Nanobody variants against a SWIM-type domain-containing protein

An alanine lay in the middle of the modelled binding site, on a helix where it and two nearby glycines left a patch with almost no side-chain bulk. The target was a SWIM-type domain-containing protein from Verrucomicrobiota, and the binder was a nanobody (VHH). All structures and binding effects described here were computed, not measured.

Target sequence: MESYDPTPLIDLCEAILADGELSADEVYRLSEFLNATPECTLHWPGKELATLLVEVWKDGEISLDELGQVAGLLVEIHTHWHDRIAENGIDVPASLLPAAEQEDAEAFSLPKIDFKTTITSFTTGAYEYEVDLNEPSCTCDDWKEKRSKLPRGHFGRCCKHIISLMKNVPFRGKVRILIDAFASTGTTPHPEREWCAGNLDGDNVFVSSPAYEWSDILVQSSEKWAHYKYNVLDSRWAYQKEPAQANVLLEILTDAFPETAQSKK

Starting binder, the first baseline: QLQLVESGGGLVQPGGSLRLSCEASGFKSRVYLIYWYRQAPGKQRELVAFITNNGLTAYADSVKGRFTISRDNAKNTVYLQMNSLRPEDTAIYYCAKTEYSYGLAYTYWGKGTPVTVSS

Structure prediction before any mutation:
């Protein structure tokens, strides 16, 4: 429930930001704090910092590019922490939202994003990937090898790097809600899956067509998302985790993808 | 309209000075870095300096003490003051803006401004 307090680590990050020029010595002090306080690395923001710093110190030296990655993460931690204290969300001006999707469509696709400058980068640890939000495309191996052939409107075209950036794009309707669900649960859409929207007592539900015998089910509860996997061949839930109202969720899945109701293989 | 416009490049003698400007418009993020990169013909692009929206800076060793990055928030402009210029500083200089949200980054590039330091 409670127990972990990120404030000591946040205070160190704030002190580094206030110093004016980022140095290797300050990054070293941050690493020393994390090594001395290993519980921090299990939670935000210590988990993200530890992941980056392992890669940064891999060769015993820190480059200017790596200092930039650390600075970027520090600024993002600063902003997220103060936004979390002040309010629950990020306001998006309506003028930046794409055209609204029809809410009653059972199956839906990713709408086009049309920016004049669409190339951007995604940074995780020491690795940097270029993402073109308009295609969408990514320079990561997963995208190039498994997803590049899928049409633009297919959610399976989105690798995890694309999904992460897409949550900050001002989509509307069920597309926005599904992108938020992918990002919140860490669910990466399988290239061969289609997605349909459902409803459970007013809460959003998304179900996928099966791939290799498994369907994903994303269920909203309050402001949190839960991810369940259902084996359509064995009629069982992954990791022995059965959701509340499982029978209703299975009815939603079967209605969306009737082939999942077959009793034979 | 998302735009990055560099200016201030030109021809200068060794030991001279130039001030590059990068004007950013159409961006909405409160979390960003402005980078200056340079690329000499036939060489890899290299990072020269950066500044965060909070004013945190860093410099490449090759320019430390000679170059200063600064910003003017009222003009949405980042400057690179280049002093004691050397022929090795000859390159196309690019402004790049990296915006962050929840550990994610995306970068927008300007078209570049050429700097020539003639011997």
């Amino acid at each position: 429930m409670e127990s972990y307090d990120p404030t000591p680590l946040i205070d160190l990050c704030e002190a580094i930001l206030a110093d004016g020029e980022l140095s290797a010595d300050e990054v070293y002090r941050l690493s020393e704090f994390l090594n001395a306080t290993p519980e921090c690395t299990l939670h935000w923001p210590g988990k993200e910092l530890a992941t980056l710093l392992v890669e940064v110190w891999k060769d015993g030296e820190i480059s200017l590019d790596e200092l930039g990655q650390v600075a970027g993460l520090l600024v993002e931690i600063h902003t997220h922490w103060h936004d979390r204290i002040a309010e629950n969300g990020i306001d998006v001006p309506a003028s930046l939202l794409p055209a609204a999707e029809q809410e009653d469509a059972e199956a839906f696709s990713l709408p086009k994003i049309d920016f004049k400058t669409t190339i951007t980068s995604f940074t995780t640890g020491a690795y940097e990937y270029e993402v073109d939000l308009n295609e969408p495309s990514c320079t990561c191996d997963d995208w190039k090898e498994k997803r590049s052939k899928l049409p633009r409107g297919h959610f399976g075209r989105c690798c995890k790097h694309i999904i992460s950036l897409m949550k900050n794009v001002p989509f509307r309707g069920k597309v926005r809600i599904l992108i938020d669900a992918f990002a919140s649960t860490g669910t990466t859409p399988h290239p061969e899956r289609e997605w349909c929207a459902g409803n459970l007592d007013g809460d959003n539900v998304f179900v996928s067509s099966p791939a290799y015998e498994w369907s994903d089910i994303l269920v909203q509860s309050s402001e949190k998302w839960a991810h369940y996997k259902y084996n359509v061949l064995d009629s069982r839930w992954a990791y022995q985790k059965e959701p509340a109202q499982a029978n209703v969720l299975l009815e939603i899945l079967t209605d969306a993808f009737p082939e999942t109701a077959q009793s034979k293989k | 309209q998302l735009q990055l416009v560099e200016s201030g490049g030109g021809l200068v003698q060794p030991g001279g000075s130039l001030r590059l400007s990068c004007e950013a418009s159409g961006f909405k993020s409160r979390v960003y870095l402005i980078y200056w990169y340079r690329q000499a013909p036939g060489k890899q692009r290299e990072l020269v300096a950066f500044i965060t929206n909070n004013g945190l800076t860093a410099y490449a060793d090759s320019v430390k003490g000679r170059f200063t990055i600064s910003r003017d928030n009222a003009k949405n402009t980042v400057y690179l003051q280049m002093n004691s210029l050397r022929p090795e500083d000859t390159a196309i200089y690019y402004c790049a803006k990296t915006e962050y949200s929840y550990g994610l980054a995306y970068t927008y590039w300007g078209k570049g401004t050429p700097v020539t330091v003639s011997s």

Numbering runs sequentially along each chain and follows no antibody scheme.

Mutant 1. Bearing Phe50 to Ser and Asn53 to Val, both in CDR2, the binder was predicted to bind far less strongly. Phe50 had rested against target Leu64, Leu67, Gly68 and the central alanine, Ala71, while Asn53 had only grazed target Val75. The mutant could not be placed reliably. Loss of the ring was a plausible cause, but the two changes were not separated here.

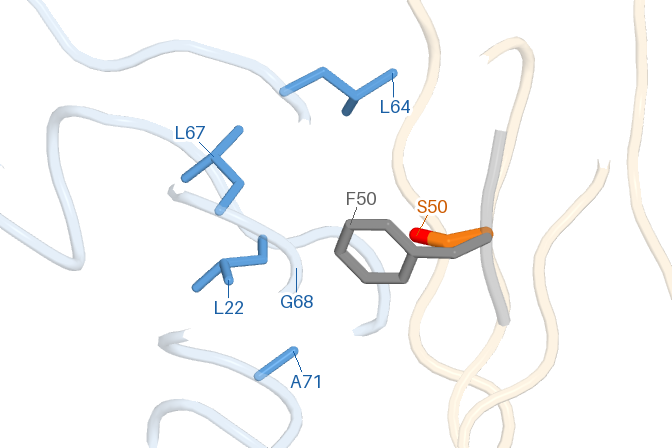
Phe50 to Ser, overlaid on the earlier pose, with the old side chain gray, the new one orange and target Leu22, Leu64, Leu67, Gly68 and Ala71 blue. Throughout, dashed lines are the polar contacts of just the one model drawn; the text goes by what most predictions agree on, which may be fewer bonds.

Mutant 2. Compared with the baseline, the binder carrying Phe50 to Gly alone showed a large loss of predicted affinity. Again no dependable pose emerged. Removing this side chain was enough to do the damage, probably because a broad, flat ring covers the hydrophobic patch around target Gly68 as neither glycine nor serine can.

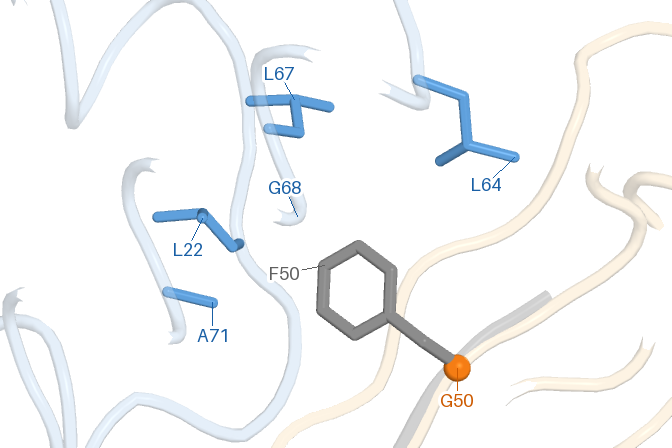
Phe50 to Gly, overlaid on the earlier pose, with target Leu22, Leu64, Leu67, Gly68 and Ala71.

Mutant 3. Under Lys28 to Thr and Leu33 to Val, both in CDR1, predicted affinity moved upward. Lys28 had brushed target Leu96, whereas Thr28 had no steady partner. Leu33 had pressed on target Ala71, and in the shifted pose Val33 lightly touched Gly68 and Gly72. The shorter side chain may have let the helix settle better, though neither change could be credited alone. Both entered the baseline.

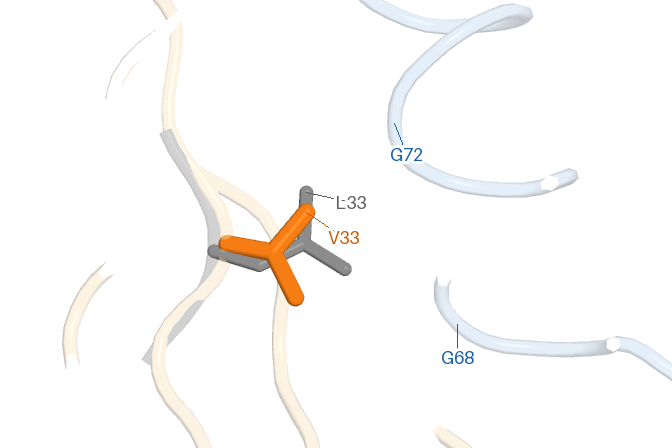
Leu33 to Val in the new pose, with target Gly68 and Gly72.

Mutant 4. Bearing Thr57 to Ile in CDR2, the binder was predicted to bind more strongly. Its backbone hydrogen bonds to target Gly20 and Leu22 persisted, while the threonine's additional bond to Gly20 gave way to packing against Glu21. The pose shifted, and binder Asn53 settled against target Val75. Isoleucine probably suited the position because it kept a beta-branched shape while offering more nonpolar surface. The change was carried forward.

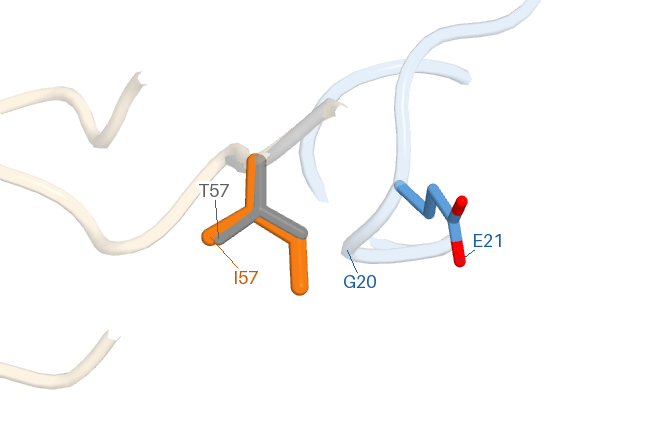
Thr57 to Ile in the new pose, with target Gly20 and Glu21.

Mutant 5. Relative to the new baseline, the binder carrying Asn54 to Phe in CDR2 showed a large loss of computed affinity. Asparagine had skimmed target Leu17 and Val75, and the ring packed against both, as well as His78. However, the binder moved, and its framework Tyr37 lost a hydrogen bond to target Asp65. The added bulk may have won local contact at the expense of the overall fit.

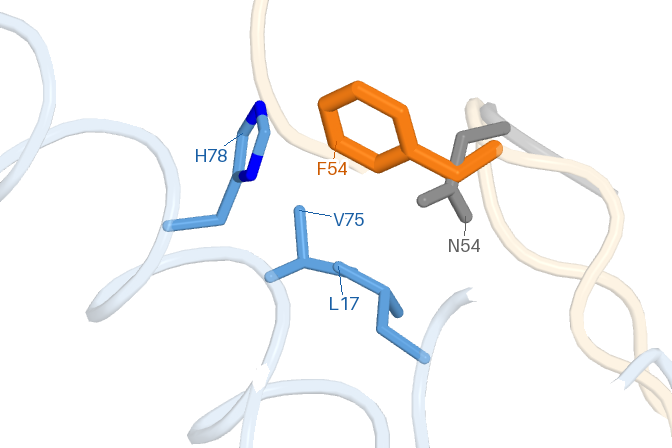
Asn54 to Phe in the new pose, with target Leu17, Val75 and His78.

Mutant 6. Under Tyr102 to Trp in CDR3, predicted affinity hardly moved. Tyrosine had lain against target Thr185 and Gly186, with a hydrogen bond to the Gly186 backbone, whereas tryptophan lay against His80. One set of contacts apparently made up for the other, and the baseline kept tyrosine.

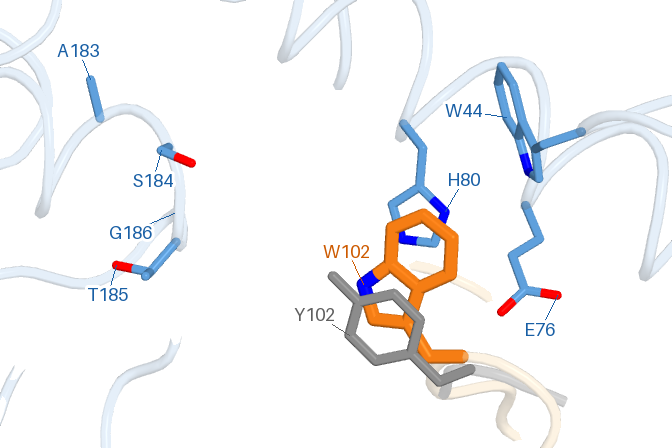
Tyr102 to Trp, with target residues including His80, Thr185 and Gly186.

Mutant 7. Bearing Phe27 to Trp in CDR1 and Thr52 to Leu in CDR2, the binder was predicted to bind far less strongly. Position 27, previously without a steady contact, just reached target Lys146. Leu52 met target Ala71 and Val75, as threonine had. In the altered pose, binder Tyr35 gained a hydrogen bond to the target Gly68 backbone, but binder Val31, Tyr37 and Asn53 lost their respective contacts with Glu76, Asp65 and Val75. Crowding by leucine was one possible cause, though neither change was tested alone.

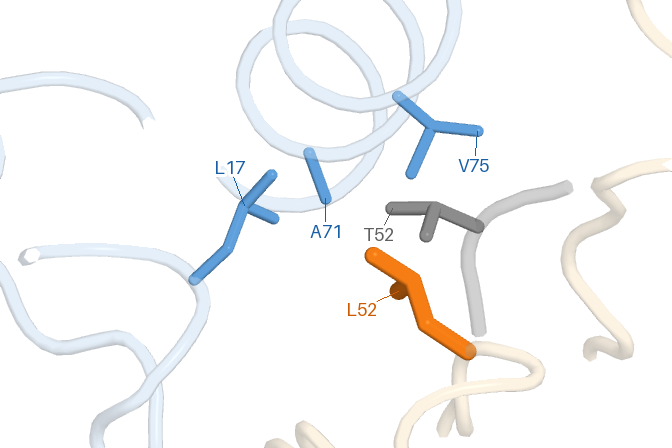
Thr52 to Leu, with target Leu17, Ala71 and Val75.

Mutant 8. Compared with the baseline, the binder carrying Tyr100 to Phe in CDR3 showed a loss of predicted affinity. Both rings covered target Gly72, but the pose shifted and binder Asn53 no longer packed against target Val75. The tyrosine hydroxyl had no identified hydrogen bond to the target, so the local contacts did not explain the loss.

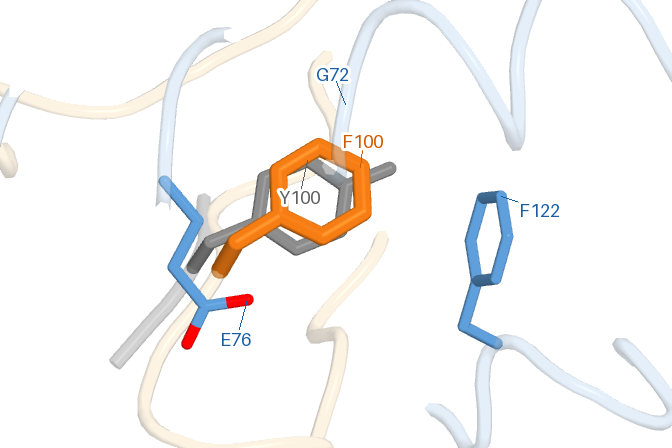
Tyr100 to Phe in the new pose, with target Gly72, Glu76 and Phe122.

Mutant 9. Under Gly103 to Asp in CDR3, modelled affinity moved downward. The glycine backbone had formed a hydrogen bond to target Glu76, whereas aspartate only grazed Glu76 and Phe122. The binder shifted, and its Asn53 lost its packing against target Val75. A negative charge beside the glutamate, or the loss of glycine's flexibility, could have disturbed the loop.

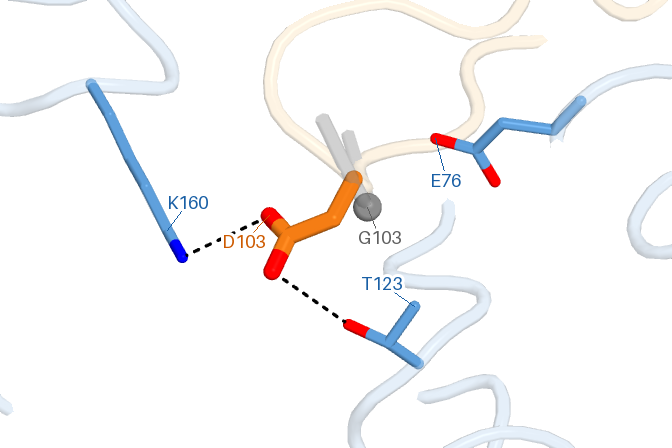
Gly103 to Asp in the new pose, with target Glu76, Thr123 and Lys160.

Mutant 10. Bearing Asn53 to Asp in CDR2, the binder was expected to bind far less strongly. Packing against target Val75 dwindled to a light touch as the pose changed. The two side chains are nearly the same size, so the likely cost lay in putting a charge against a hydrophobic surface.

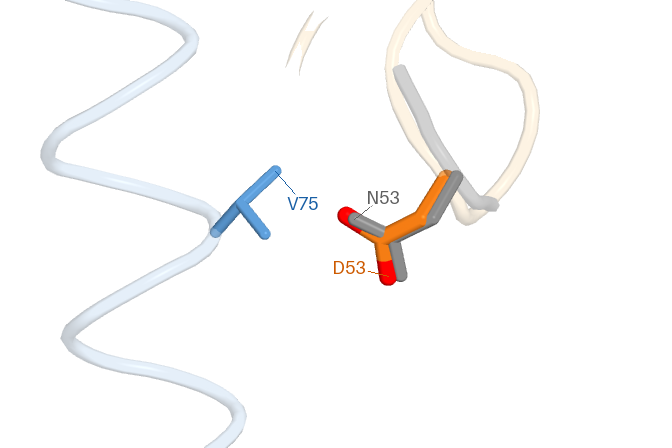
Asn53 to Asp in the new pose, with target Val75.

Mutant 11. Against the baseline, the binder carrying Val33 to Ile in CDR1 and Tyr100 to Phe in CDR3 showed a large loss of predicted affinity. Ile33 pressed on target Ala71 and Gly72, which valine had only brushed, and Phe100 stayed over Gly72. The binder moved, and its Val31, Tyr37 and Thr52 lost their respective contacts with target Glu76, Asp65 and Ala71. Tyr100 to Phe alone had cost less, suggesting that the extra bulk at position 33 added to the harm.

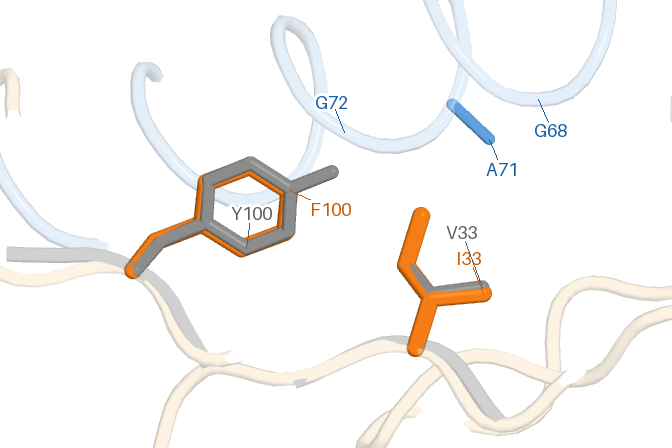
Val33 to Ile and Tyr100 to Phe in the new pose, with target Gly68, Ala71 and Gly72.

Mutant 12. Under Thr28 to Asp in CDR1 and Tyr106 to Ile in CDR3, computed affinity fell. In the baseline, Thr28 had come to rest against target His190, but in the mutant's shifted pose Asp28 only skimmed Asn168. Position 106 traded a faint contact with target Tyr239 for packing against Phe122, Ser164 and Leu165. That packing brought no net benefit, and the loss could not be assigned to either change.

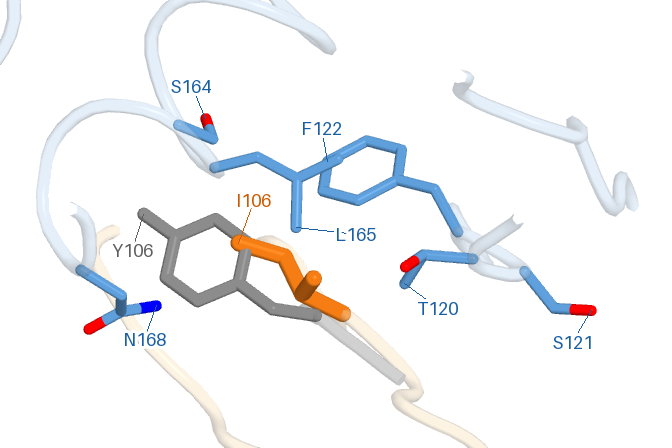
Tyr106 to Ile in the new pose, with target residues including Phe122, Ser164 and Leu165.

Mutant 13. Bearing Val31 to Leu in CDR1, the binder was predicted to bind much less strongly. Valine had nestled among target Val75, Glu76 and Thr79, and leucine kept only Thr79. Binder Tyr37, Thr52 and Asn53 also lost their respective contacts with target Asp65, Ala71 and Val75. The longer side chain probably levered the binder out of its seat on the helix.

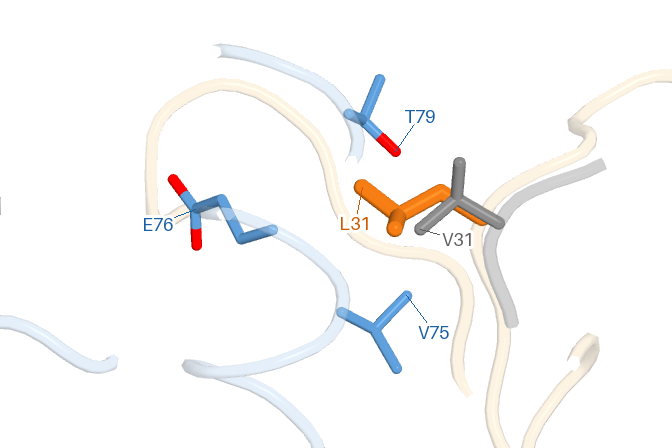
Val31 to Leu in the new pose, with target Val75, Glu76 and Thr79.

Mutant 14. Compared with the baseline, the binder carrying Leu104 to Val in CDR3 showed essentially no change in predicted affinity. The pose shifted, but neither side chain made steady contact with the target, which probably explained the tolerance. Leucine stayed.

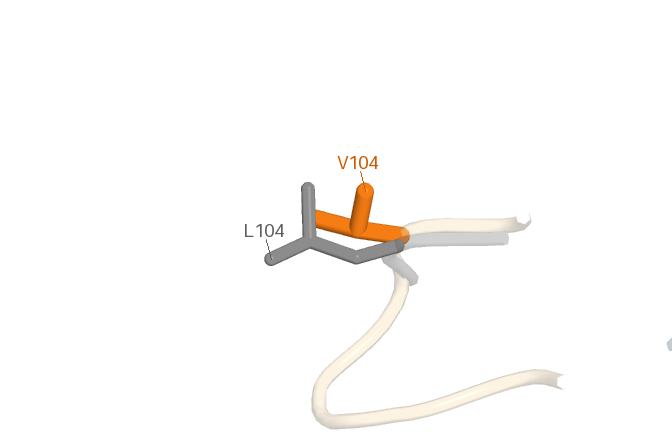
Leu104 to Val in the new pose, with no target residue near enough to draw.

Mutant 15. Under Tyr106 to Gln in CDR3, modelled affinity stayed about level. Tyrosine had only just reached target Tyr239, and glutamine found no lasting partner in the shifted pose. The ring seemed to contribute little, and the baseline was left as it was.

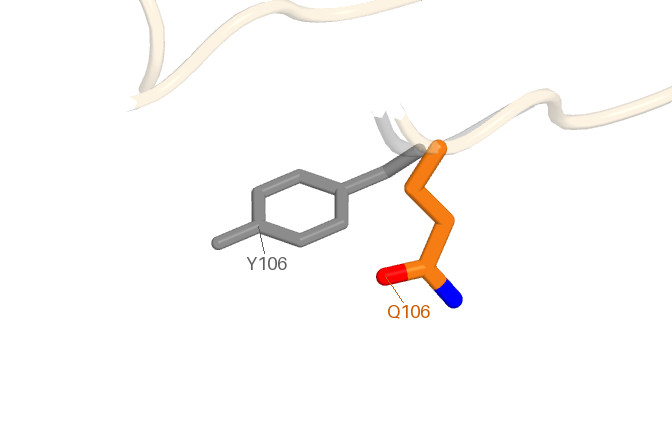
Tyr106 to Gln in the new pose, with no target residue near enough to draw.

Mutant 16. Bearing Leu56 to Trp in CDR2, the binder was predicted to bind far less strongly. Leucine had fitted among target Leu17, Gly20, Glu21, Leu22 and Ala71. The mutant gave no trustworthy pose, so its contacts were unknown, but tryptophan was probably too large for this recess between loop and helix.

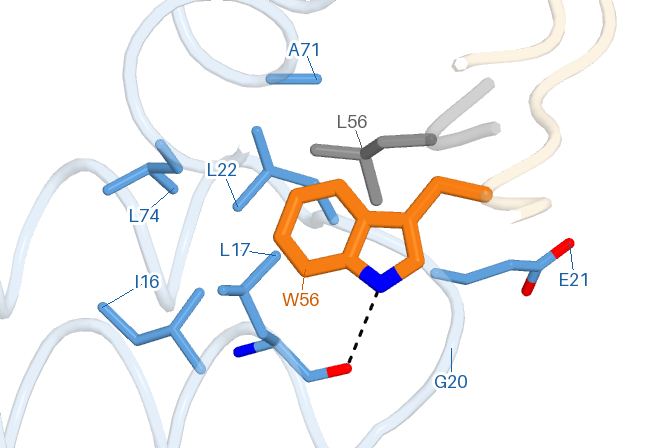
Leu56 to Trp, with target residues including Leu17, Gly20, Glu21, Leu22 and Ala71.

The best design overall was mutant 4, which combined Lys28 to Thr, Leu33 to Val and Thr57 to Ile. It ranked far above the start in the predictions, and its interface was modelled with moderate confidence.

Final binder: QLQLVESGGGLVQPGGSLRLSCEASGFTSRVYVIYWYRQAPGKQRELVAFITNNGLIAYADSVKGRFTISRDNAKNTVYLQMNSLRPEDTAIYYCAKTEYSYGLAYTYWGKGTPVTVSS

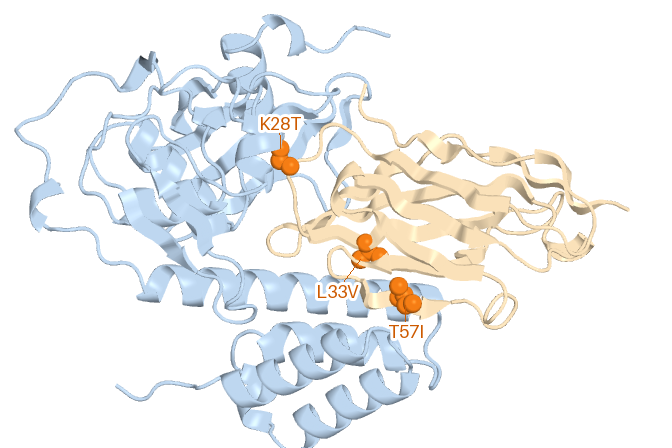
The whole final complex, with the target pale blue, the binder pale orange and the side chains that differ from the start as orange spheres.

Against this target, the predictions favored aromatic rings over the helix glycines: binder Phe50 over target Gly68, and binder Tyr100, in preference to phenylalanine, over Gly72. Along the same helix, from Ala71 to Thr79, they favored compact, uncharged binder residues, namely Val31, Val33, Thr52 and Asn53, although the evidence for positions 33 and 52 came from paired changes. At the target's Gly20 to Leu22 loop, they favored binder Leu56 in the recess and Ile57 adding nonpolar contact to the backbone pairing.

The preferred pose also kept hydrogen bonds from binder Tyr37 to target Asp65 and from binder Gly103 to target Glu76, while binder positions 102, 104 and 106 tolerated the single changes tried. The predictions argued against removing the binder's ring at 50, placing aspartate at 53 or 103, or adding bulk at 31, 54, 56 and probably 33. Extra contacts at one position were not favored when they unsettled the fit along the helix.